Substitutions in an antibody Fv designed against a RidA family protein

Target, a RidA family protein: MMERYDVGPRMSEMTVHNKVAYLSGQIPEDTSQDITGQTRQVLAEIDKLLALVASDRQHVLRAEVFLADIADFDGMNKAWDEWVVEGATPARATFEAKLAHAEWKVEIVITAAVP

Starting Fv, numbered sequentially along each chain: VH: QVQLPESGPRLVKPSETLSLTCSVSGESISSSRYIWTWIRQHPGKGLEWIGNILSNGITLYSPSLKTRLTISIDTSKNQFYLRLNSATAADTAVYYCARGGLYPVEGLYKHFGVGVWGQGTTVTVSS VL: DIVMTQSPLSLPVTPGEPASISCRSSQSLARYGRNTKLDWYLQKPGQSPQLLIYLVSNRLSGVPDRFSGSGSGTYFTLKISRVEAEDVGVYYCMQSMYPEYTFGQGTKVEIK

Co-folded model of the target and the binder:
Amino acid sequence: MMERYDVGPRMSEMTVHNKVAYLSGQIPEDTSQDITGQTRQVLAEIDKLLALVASDRQHVLRAEVFLADIADFDGMNKAWDEWVVEGATPARATFEAKLAHAEWKVEIVITAAVP
Amino acid sequence: QVQLPESGPRLVKPSETLSLTCSVSGESISSSRYIWTWIRQHPGKGLEWIGNILSNGITLYSPSLKTRLTISIDTSKNQFYLRLNSATAADTAVYYCARGGLYPVEGLYKHFGVGVWGQGTTVTVSS
Amino acid sequence: DIVMTQSPLSLPVTPGEPASISCRSSQSLARYGRNTKLDWYLQKPGQSPQLLIYLVSNRLSGVPDRFSGSGSGTYFTLKISRVEAEDVGVYYCMQSMYPEYTFGQGTKVEIK
């Protein structure tokens, strides 16, 4: 059975099928912070969503990181390296992309296993 | 019908730990889809959110209380708990446990706020 | 954190007349296609709070249709189309978009 979490009129925050969770693109709430701060906010929201389905950062399968400016790669990694679990890092790709709103420095898309 | 009675000492001395238990009946708290919540109401004042816990033990605390606050859960006893260290007179309040978060409808989980509240228990911090 | 400011703080009403309560947030509760987690509660005298409206405008099952919620961004309104004596109590808005989750200071509705 497919499950949909925090269902809105246009999107759900997370869907689950066959023990795999698909998160919507996570974006910063306080865009006045620098790239490291915005990334920390995004990663905290990811933790919150994964917890709803008894998953966690050790069960992340795929991470797609989209940066408004690729020069922010090191600043994003500062927050990322604090967050990941040694020996259980996800398959990650990082891209530069024009994001849906100019104030976002980062958006992260997560796919995770549900244990 | 789900019920959330709060229990614990009604009088706490300053500097001691305020400890409360919420005993959940009418459903199992092991459901990972509900958010279990503590909220308090100060005398003659409004409501203050304290913190949340999920059935797997993951917590979210009010930043203003975080350094003194522990919320824990025992799914085998169908209970969750509040501990607030170093109590002061400012901690005098009616304490509510509550159930919030997502509610399943035909495989869809929707937010519906804090929908089930305990009756509340008054805790006084005084010597 | 997000400060929720209610107006008025005291609202004496005549039964049968409309009432309106506003709630203003110190920053936007809009989140780009996502639900706005702004809820309304009523605490009747001597009782625990009870949820009335969730996600801005959705009435909880069993709540009379004289209650309606609306708003977006930073400004939200709870309306009672025809106040009844049982509607007295303190009304609170609450945001749960961003920790620390916060309530408004409350609006006391009473019969004049």

All structures were modelled, and the effects on binding are predictions that have not been tested by experiment.

1. Heavy-chain Tyr109 to Leu ranked worse than the starting design, which remained the parent. The tyrosine had lain against target Glu3, Arg4 and Tyr5 and hydrogen-bonded to Glu3, while its backbone paired with that of target Arg4 and Asp6. The variant could not be placed reliably on the target, suggesting that the aromatic side chain helped hold this pairing in position.

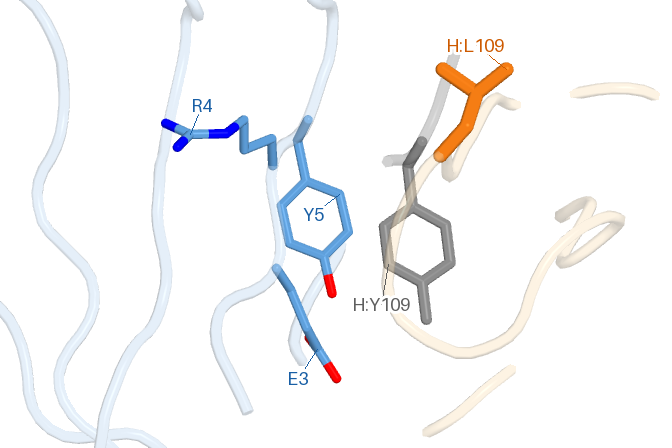
Heavy-chain Tyr109 to Leu beside target Glu3, Arg4 and Tyr5, with the old side chain in gray, the new one in orange and target residues in blue. Here and below, any dashes link polar atoms that lie close in one sampled model; the description keeps to bonds found in a majority of the models.

2. Heavy-chain Leu54 to Tyr ranked far better, and the variant became the parent. Leucine had contacted only target Ala51, whereas tyrosine spanned Lys48, Ala51 and Leu52 on the same helix. The broad ring probably covered their aliphatic surface more fully. Elsewhere, light-chain Tyr32 gained contact with target Glu103 and a hydrogen bond to Trp104. The improvement came despite the loss of polar bonds from heavy-chain Arg33 to target Glu3 and Tyr5, and from heavy-chain Tyr109 to target Glu3.

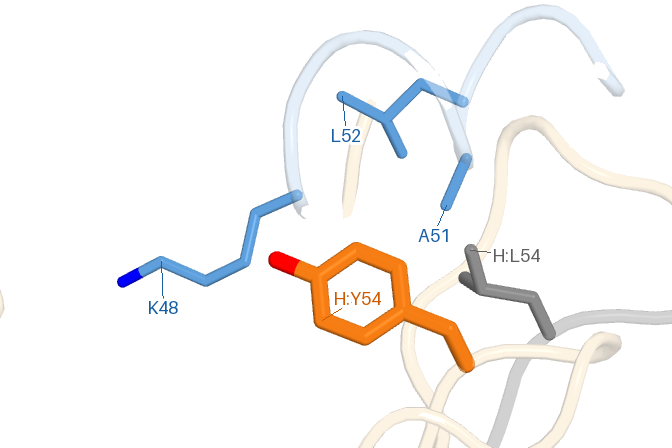
Heavy-chain Leu54 to Tyr, with target Lys48, Ala51 and Leu52.

3. With light-chain Arg31 to Ser, the design was inferior by the score, and the parent was kept. Arginine had rested against target Ile27 and hydrogen-bonded to its backbone. Serine, probably too short to reach, made no lasting contact, and the adjacent light-chain Tyr32 lost its interactions with target Ile27 and Glu103.

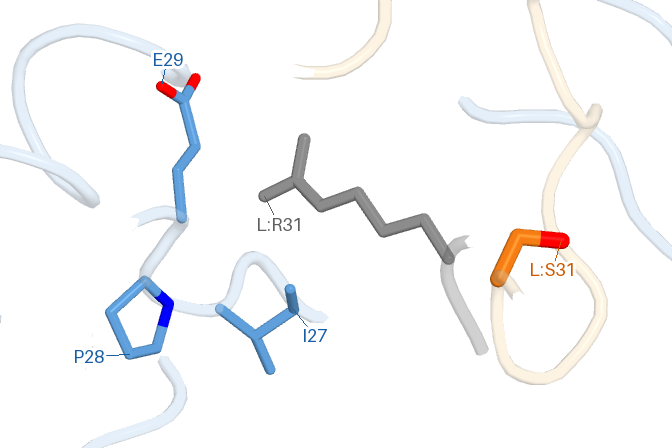
Light-chain Arg31 to Ser, with target Ile27, Pro28 and Glu29.

4. Light-chain Tyr32 to Met and Arg34 to Leu together ranked far worse and were discarded. Tyr32 had fitted among target Ile27, His101, Glu103 and Trp104, hydrogen-bonding to the last two. Arg34 had contacted target Met11 and Ile27, formed a salt bridge with Glu13 and hydrogen-bonded to the Gly25 backbone. No dependable binding geometry emerged for the variant. Nonpolar side chains presumably could not replace this polar network, although the cost could not be divided between the substitutions.

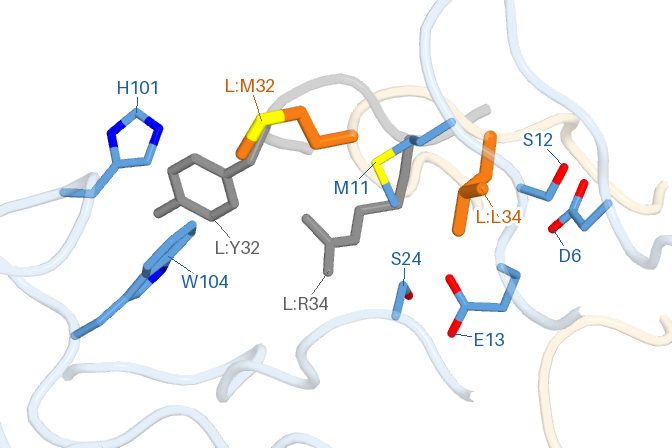
Light-chain Tyr32 to Met and Arg34 to Leu, with target residues including Met11, Glu13, Ser24, His101 and Trp104.

5. Light-chain Tyr32 to Thr ranked worse and was not retained. Threonine only grazed target Arg10, leaving the tyrosine's site around target His101 and Trp104 vacant. Light-chain Arg31 also lost its hydrogen bond to the backbone of target Ile27, and light-chain Arg34 lost contact with that residue. The ring therefore appeared both to fill its own site and to steady the surrounding loop.

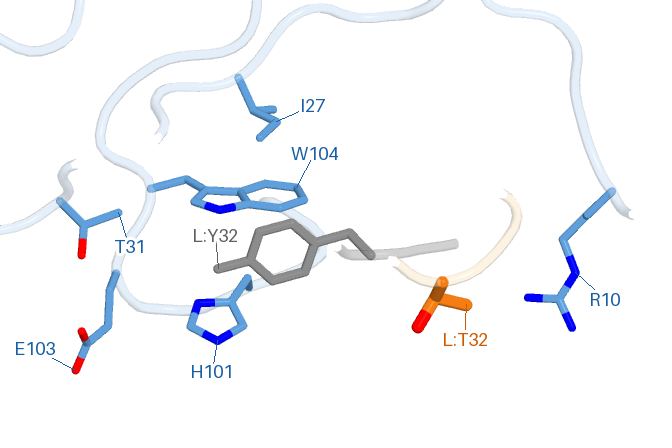
Light-chain Tyr32 to Thr, with target residues including Arg10, Ile27, His101, Glu103 and Trp104.

6. Heavy-chain Arg33 to Leu was far inferior by the score, leaving the parent unchanged. The arginine had only brushed target Leu52 in the parent, yet without it the placement of the Fv became uncertain. Its direct contacts did not explain so large an effect.

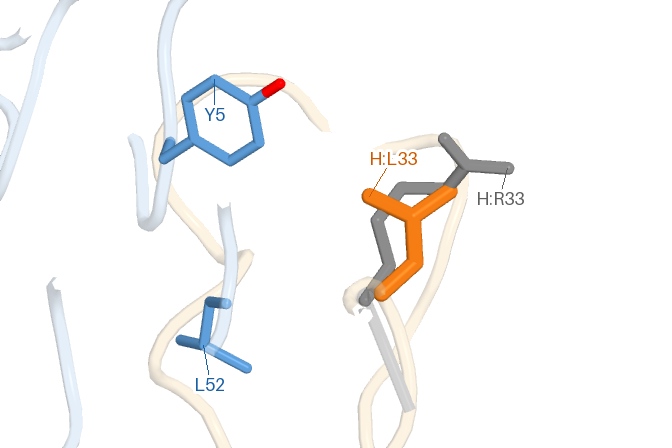
Heavy-chain Arg33 to Leu, laid onto the parent's pose, with target Tyr5 and Leu52.

7. The combination of heavy-chain Tyr109 to Ile and light-chain Asn35 to Pro ranked far worse and was dropped. Isoleucine preserved the backbone pairing with target Arg4 and Asp6 and lay along Glu3, Arg4 and Tyr5. Proline touched target Asp6, Val7 and Gly8 but, having no donor group, lacked the asparagine's hydrogen bonds to Asp6 and the Val7 backbone. Contacts with target Asp6, Ile27 and Trp104 were also lost at other positions, while heavy-chain Ser32 reached target Val53. The missing hydrogen bonds were a plausible cause, but neither substitution was tested alone.

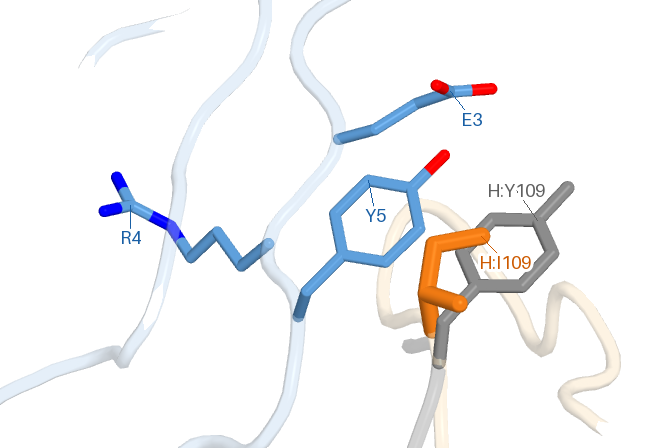
Heavy-chain Tyr109 to Ile, with target Glu3, Arg4 and Tyr5.

8. Heavy-chain Tyr54 to Phe ranked worse, so tyrosine stayed. Phenylalanine still covered target Lys48, Ala51 and Leu52, and the local contacts did not reveal why the hydroxyl mattered. Farther away, light-chain Tyr32 lost its packing against target Glu103 and its hydrogen bond to Trp104, and light-chain Arg34 parted from target Ile27, possibly reflecting a small shift of the Fv.

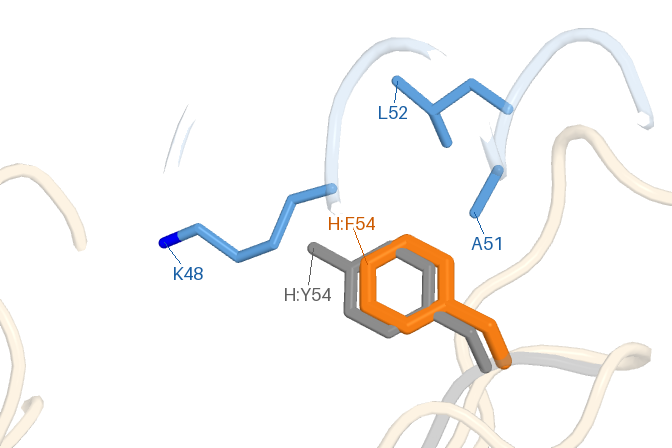
Heavy-chain Tyr54 to Phe, with target Lys48, Ala51 and Leu52.

9. Pairing heavy-chain Tyr54 to Phe with heavy-chain Tyr109 to His gave a design inferior by the score, and neither was kept. Phenylalanine retained the helix contacts. Histidine maintained the backbone pairing and lay against target Arg4 and Tyr5, though not Glu3. The distant losses of round 8 recurred, while heavy-chain Leu60 gained contact with target Lys48 and light-chain Arg34 a hydrogen bond to target Ser24. Because phenylalanine alone had also ranked worse, the effect of histidine remained unresolved.

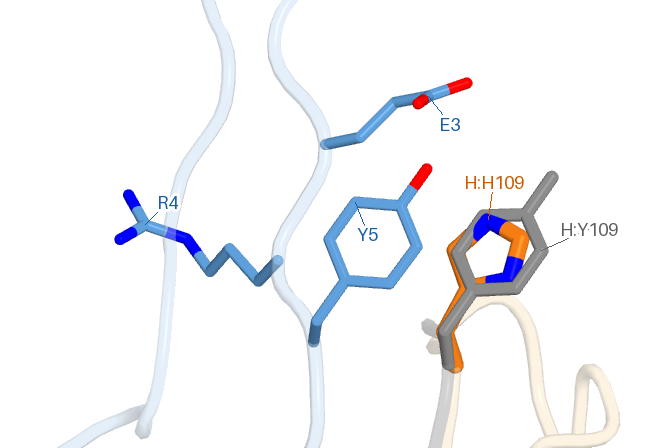
Heavy-chain Tyr109 to His, with target Glu3, Arg4 and Tyr5.

10. Light-chain Arg31 to Gly ranked far worse than the parent and was rejected. Like serine, glycine gave up the arginine's hold on target Ile27, and light-chain Tyr32 again separated from target Ile27 and Glu103. These matching losses did not account for the larger penalty, which may have come from the extra flexibility that glycine gives a loop.

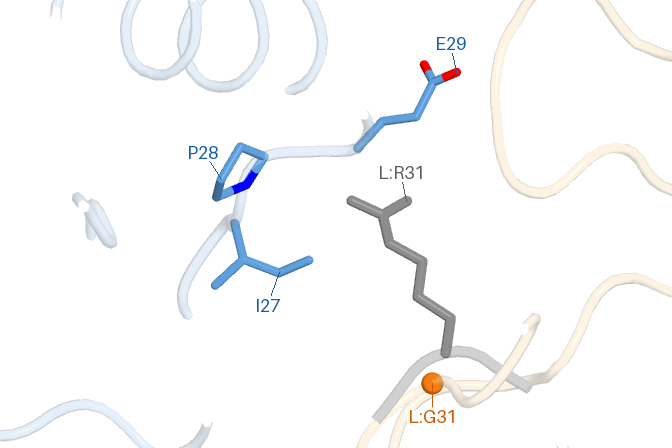
Light-chain Arg31 to Gly, with target Ile27, Pro28 and Glu29.

11. Heavy-chain Leu60 to Asp was superior by the score and joined heavy-chain Tyr54 in the new parent. Leucine had made only marginal contact with target Lys48, whereas aspartate formed a salt bridge with it. Giving the lysine a partner of opposite charge probably explained the gain. Light-chain Tyr32 lost its packing against target Glu103 and its hydrogen bond to Trp104, suggesting that these contacts were dispensable.

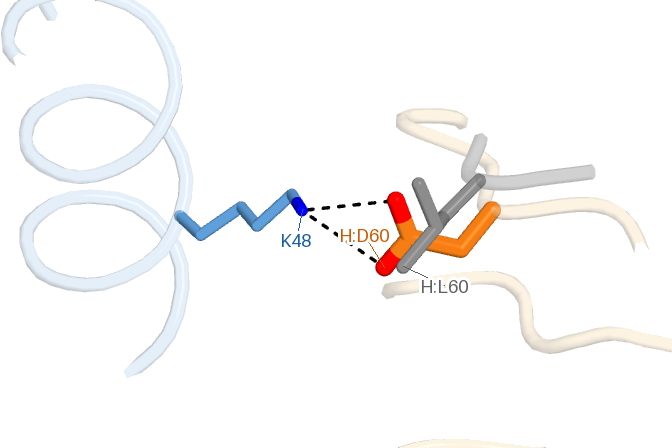
Heavy-chain Leu60 to Asp, with target Lys48.

12. Heavy-chain Ile58 to Leu, together with light-chain Pro99 to Thr, ranked better, and both were carried forward. Leucine sat against target Asp47 and Lys48, as isoleucine had. Proline had scarcely reached target Glu29 and Lys48, but threonine hydrogen-bonded to both and also engaged Glu29 through its own backbone. Heavy-chain Asp60 now packed against target Lys48, and the light chain gained contacts with target Pro28 and Glu13, while some heavy-chain contacts with target Arg4 and Leu52 disappeared. The new hydrogen bonds offered a possible explanation, although the round did not separate the two substitutions.

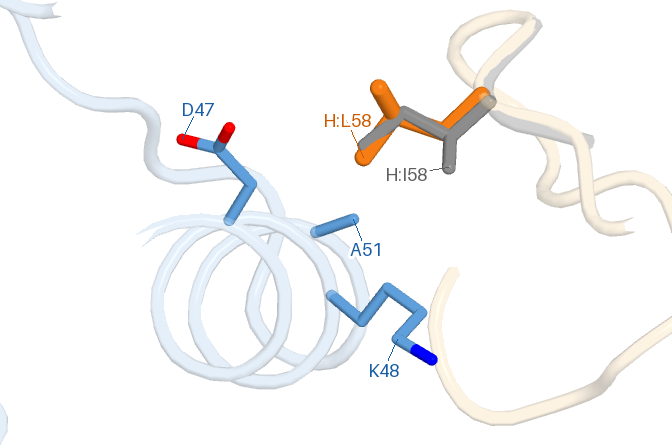
Heavy-chain Ile58 to Leu, with target Asp47, Lys48 and Ala51.

13. Light-chain Gly33 to Glu ranked about level with the parent and was not adopted. Where glycine had hardly met target Arg10 and Met11, glutamate packed against both and formed a salt bridge with Arg10. However, light-chain Arg31 no longer packed against target Ile27, and light-chain Tyr32 exchanged packing against target His101 for Ala100. The gains and losses may have cancelled.

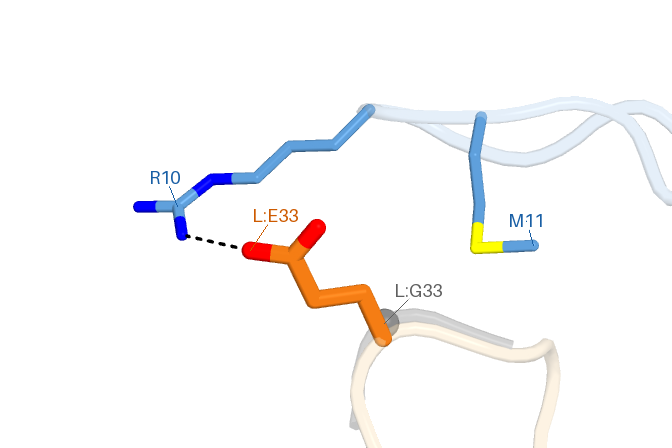
Light-chain Gly33 to Glu, with target Arg10 and Met11.

14. Heavy-chain Tyr54 to Glu proved far inferior by the score, and the parent stood. The ring had covered target Lys48, Ala51 and Leu52, and the variant yielded no trustworthy model of the complex. Despite the nearby lysine, a carboxylate was probably ill suited to this largely nonpolar patch.

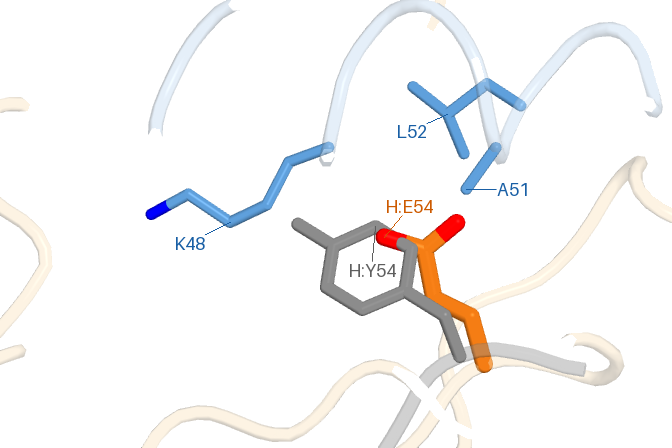
Heavy-chain Tyr54 to Glu, laid onto the parent's pose, with target Lys48, Ala51 and Leu52.

The best design was that of round 12, which ranked far better than the starting Fv and had a confidently predicted interface. It carried heavy-chain Leu54 to Tyr, Ile58 to Leu and Leu60 to Asp, and light-chain Pro99 to Thr.

Final Fv: VH: QVQLPESGPRLVKPSETLSLTCSVSGESISSSRYIWTWIRQHPGKGLEWIGNIYSNGLTDYSPSLKTRLTISIDTSKNQFYLRLNSATAADTAVYYCARGGLYPVEGLYKHFGVGVWGQGTTVTVSS VL: DIVMTQSPLSLPVTPGEPASISCRSSQSLARYGRNTKLDWYLQKPGQSPQLLIYLVSNRLSGVPDRFSGSGSGTYFTLKISRVEAEDVGVYYCMQSMYTEYTFGQGTKVEIK

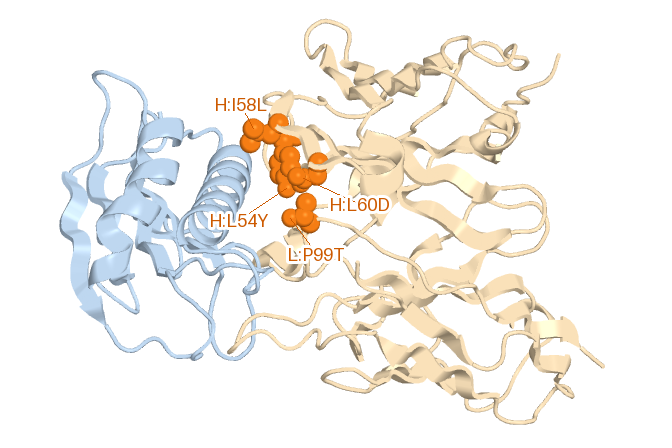
The final complex, with the target in pale blue, the Fv in pale orange and side chains that differ from the start as orange spheres.

At the target helix, the predictions favored tyrosine at heavy-chain position 54 to cover target Lys48, Ala51 and Leu52, and an acidic residue at heavy-chain position 60 to pair with the lysine. Leucine at heavy-chain position 58 and a hydrogen-bonding threonine at light-chain position 99 were favored jointly. Elsewhere, the predictions supported keeping heavy-chain Tyr109 along the target's N-terminal strand, the long light-chain Arg31 at target Ile27, the aromatic light-chain Tyr32 at target His101 and Trp104, and, for unclear reasons, heavy-chain Arg33. Light-chain Arg34, Asn35 and Lys37 supplied basic or polar partners for target Glu13 and Asp6, although none was tested individually. The predictions argued against shortening or removing the side chains at light-chain positions 31 and 32, placing a negative charge on the helix's nonpolar patch, and assuming that every added salt bridge improves a design.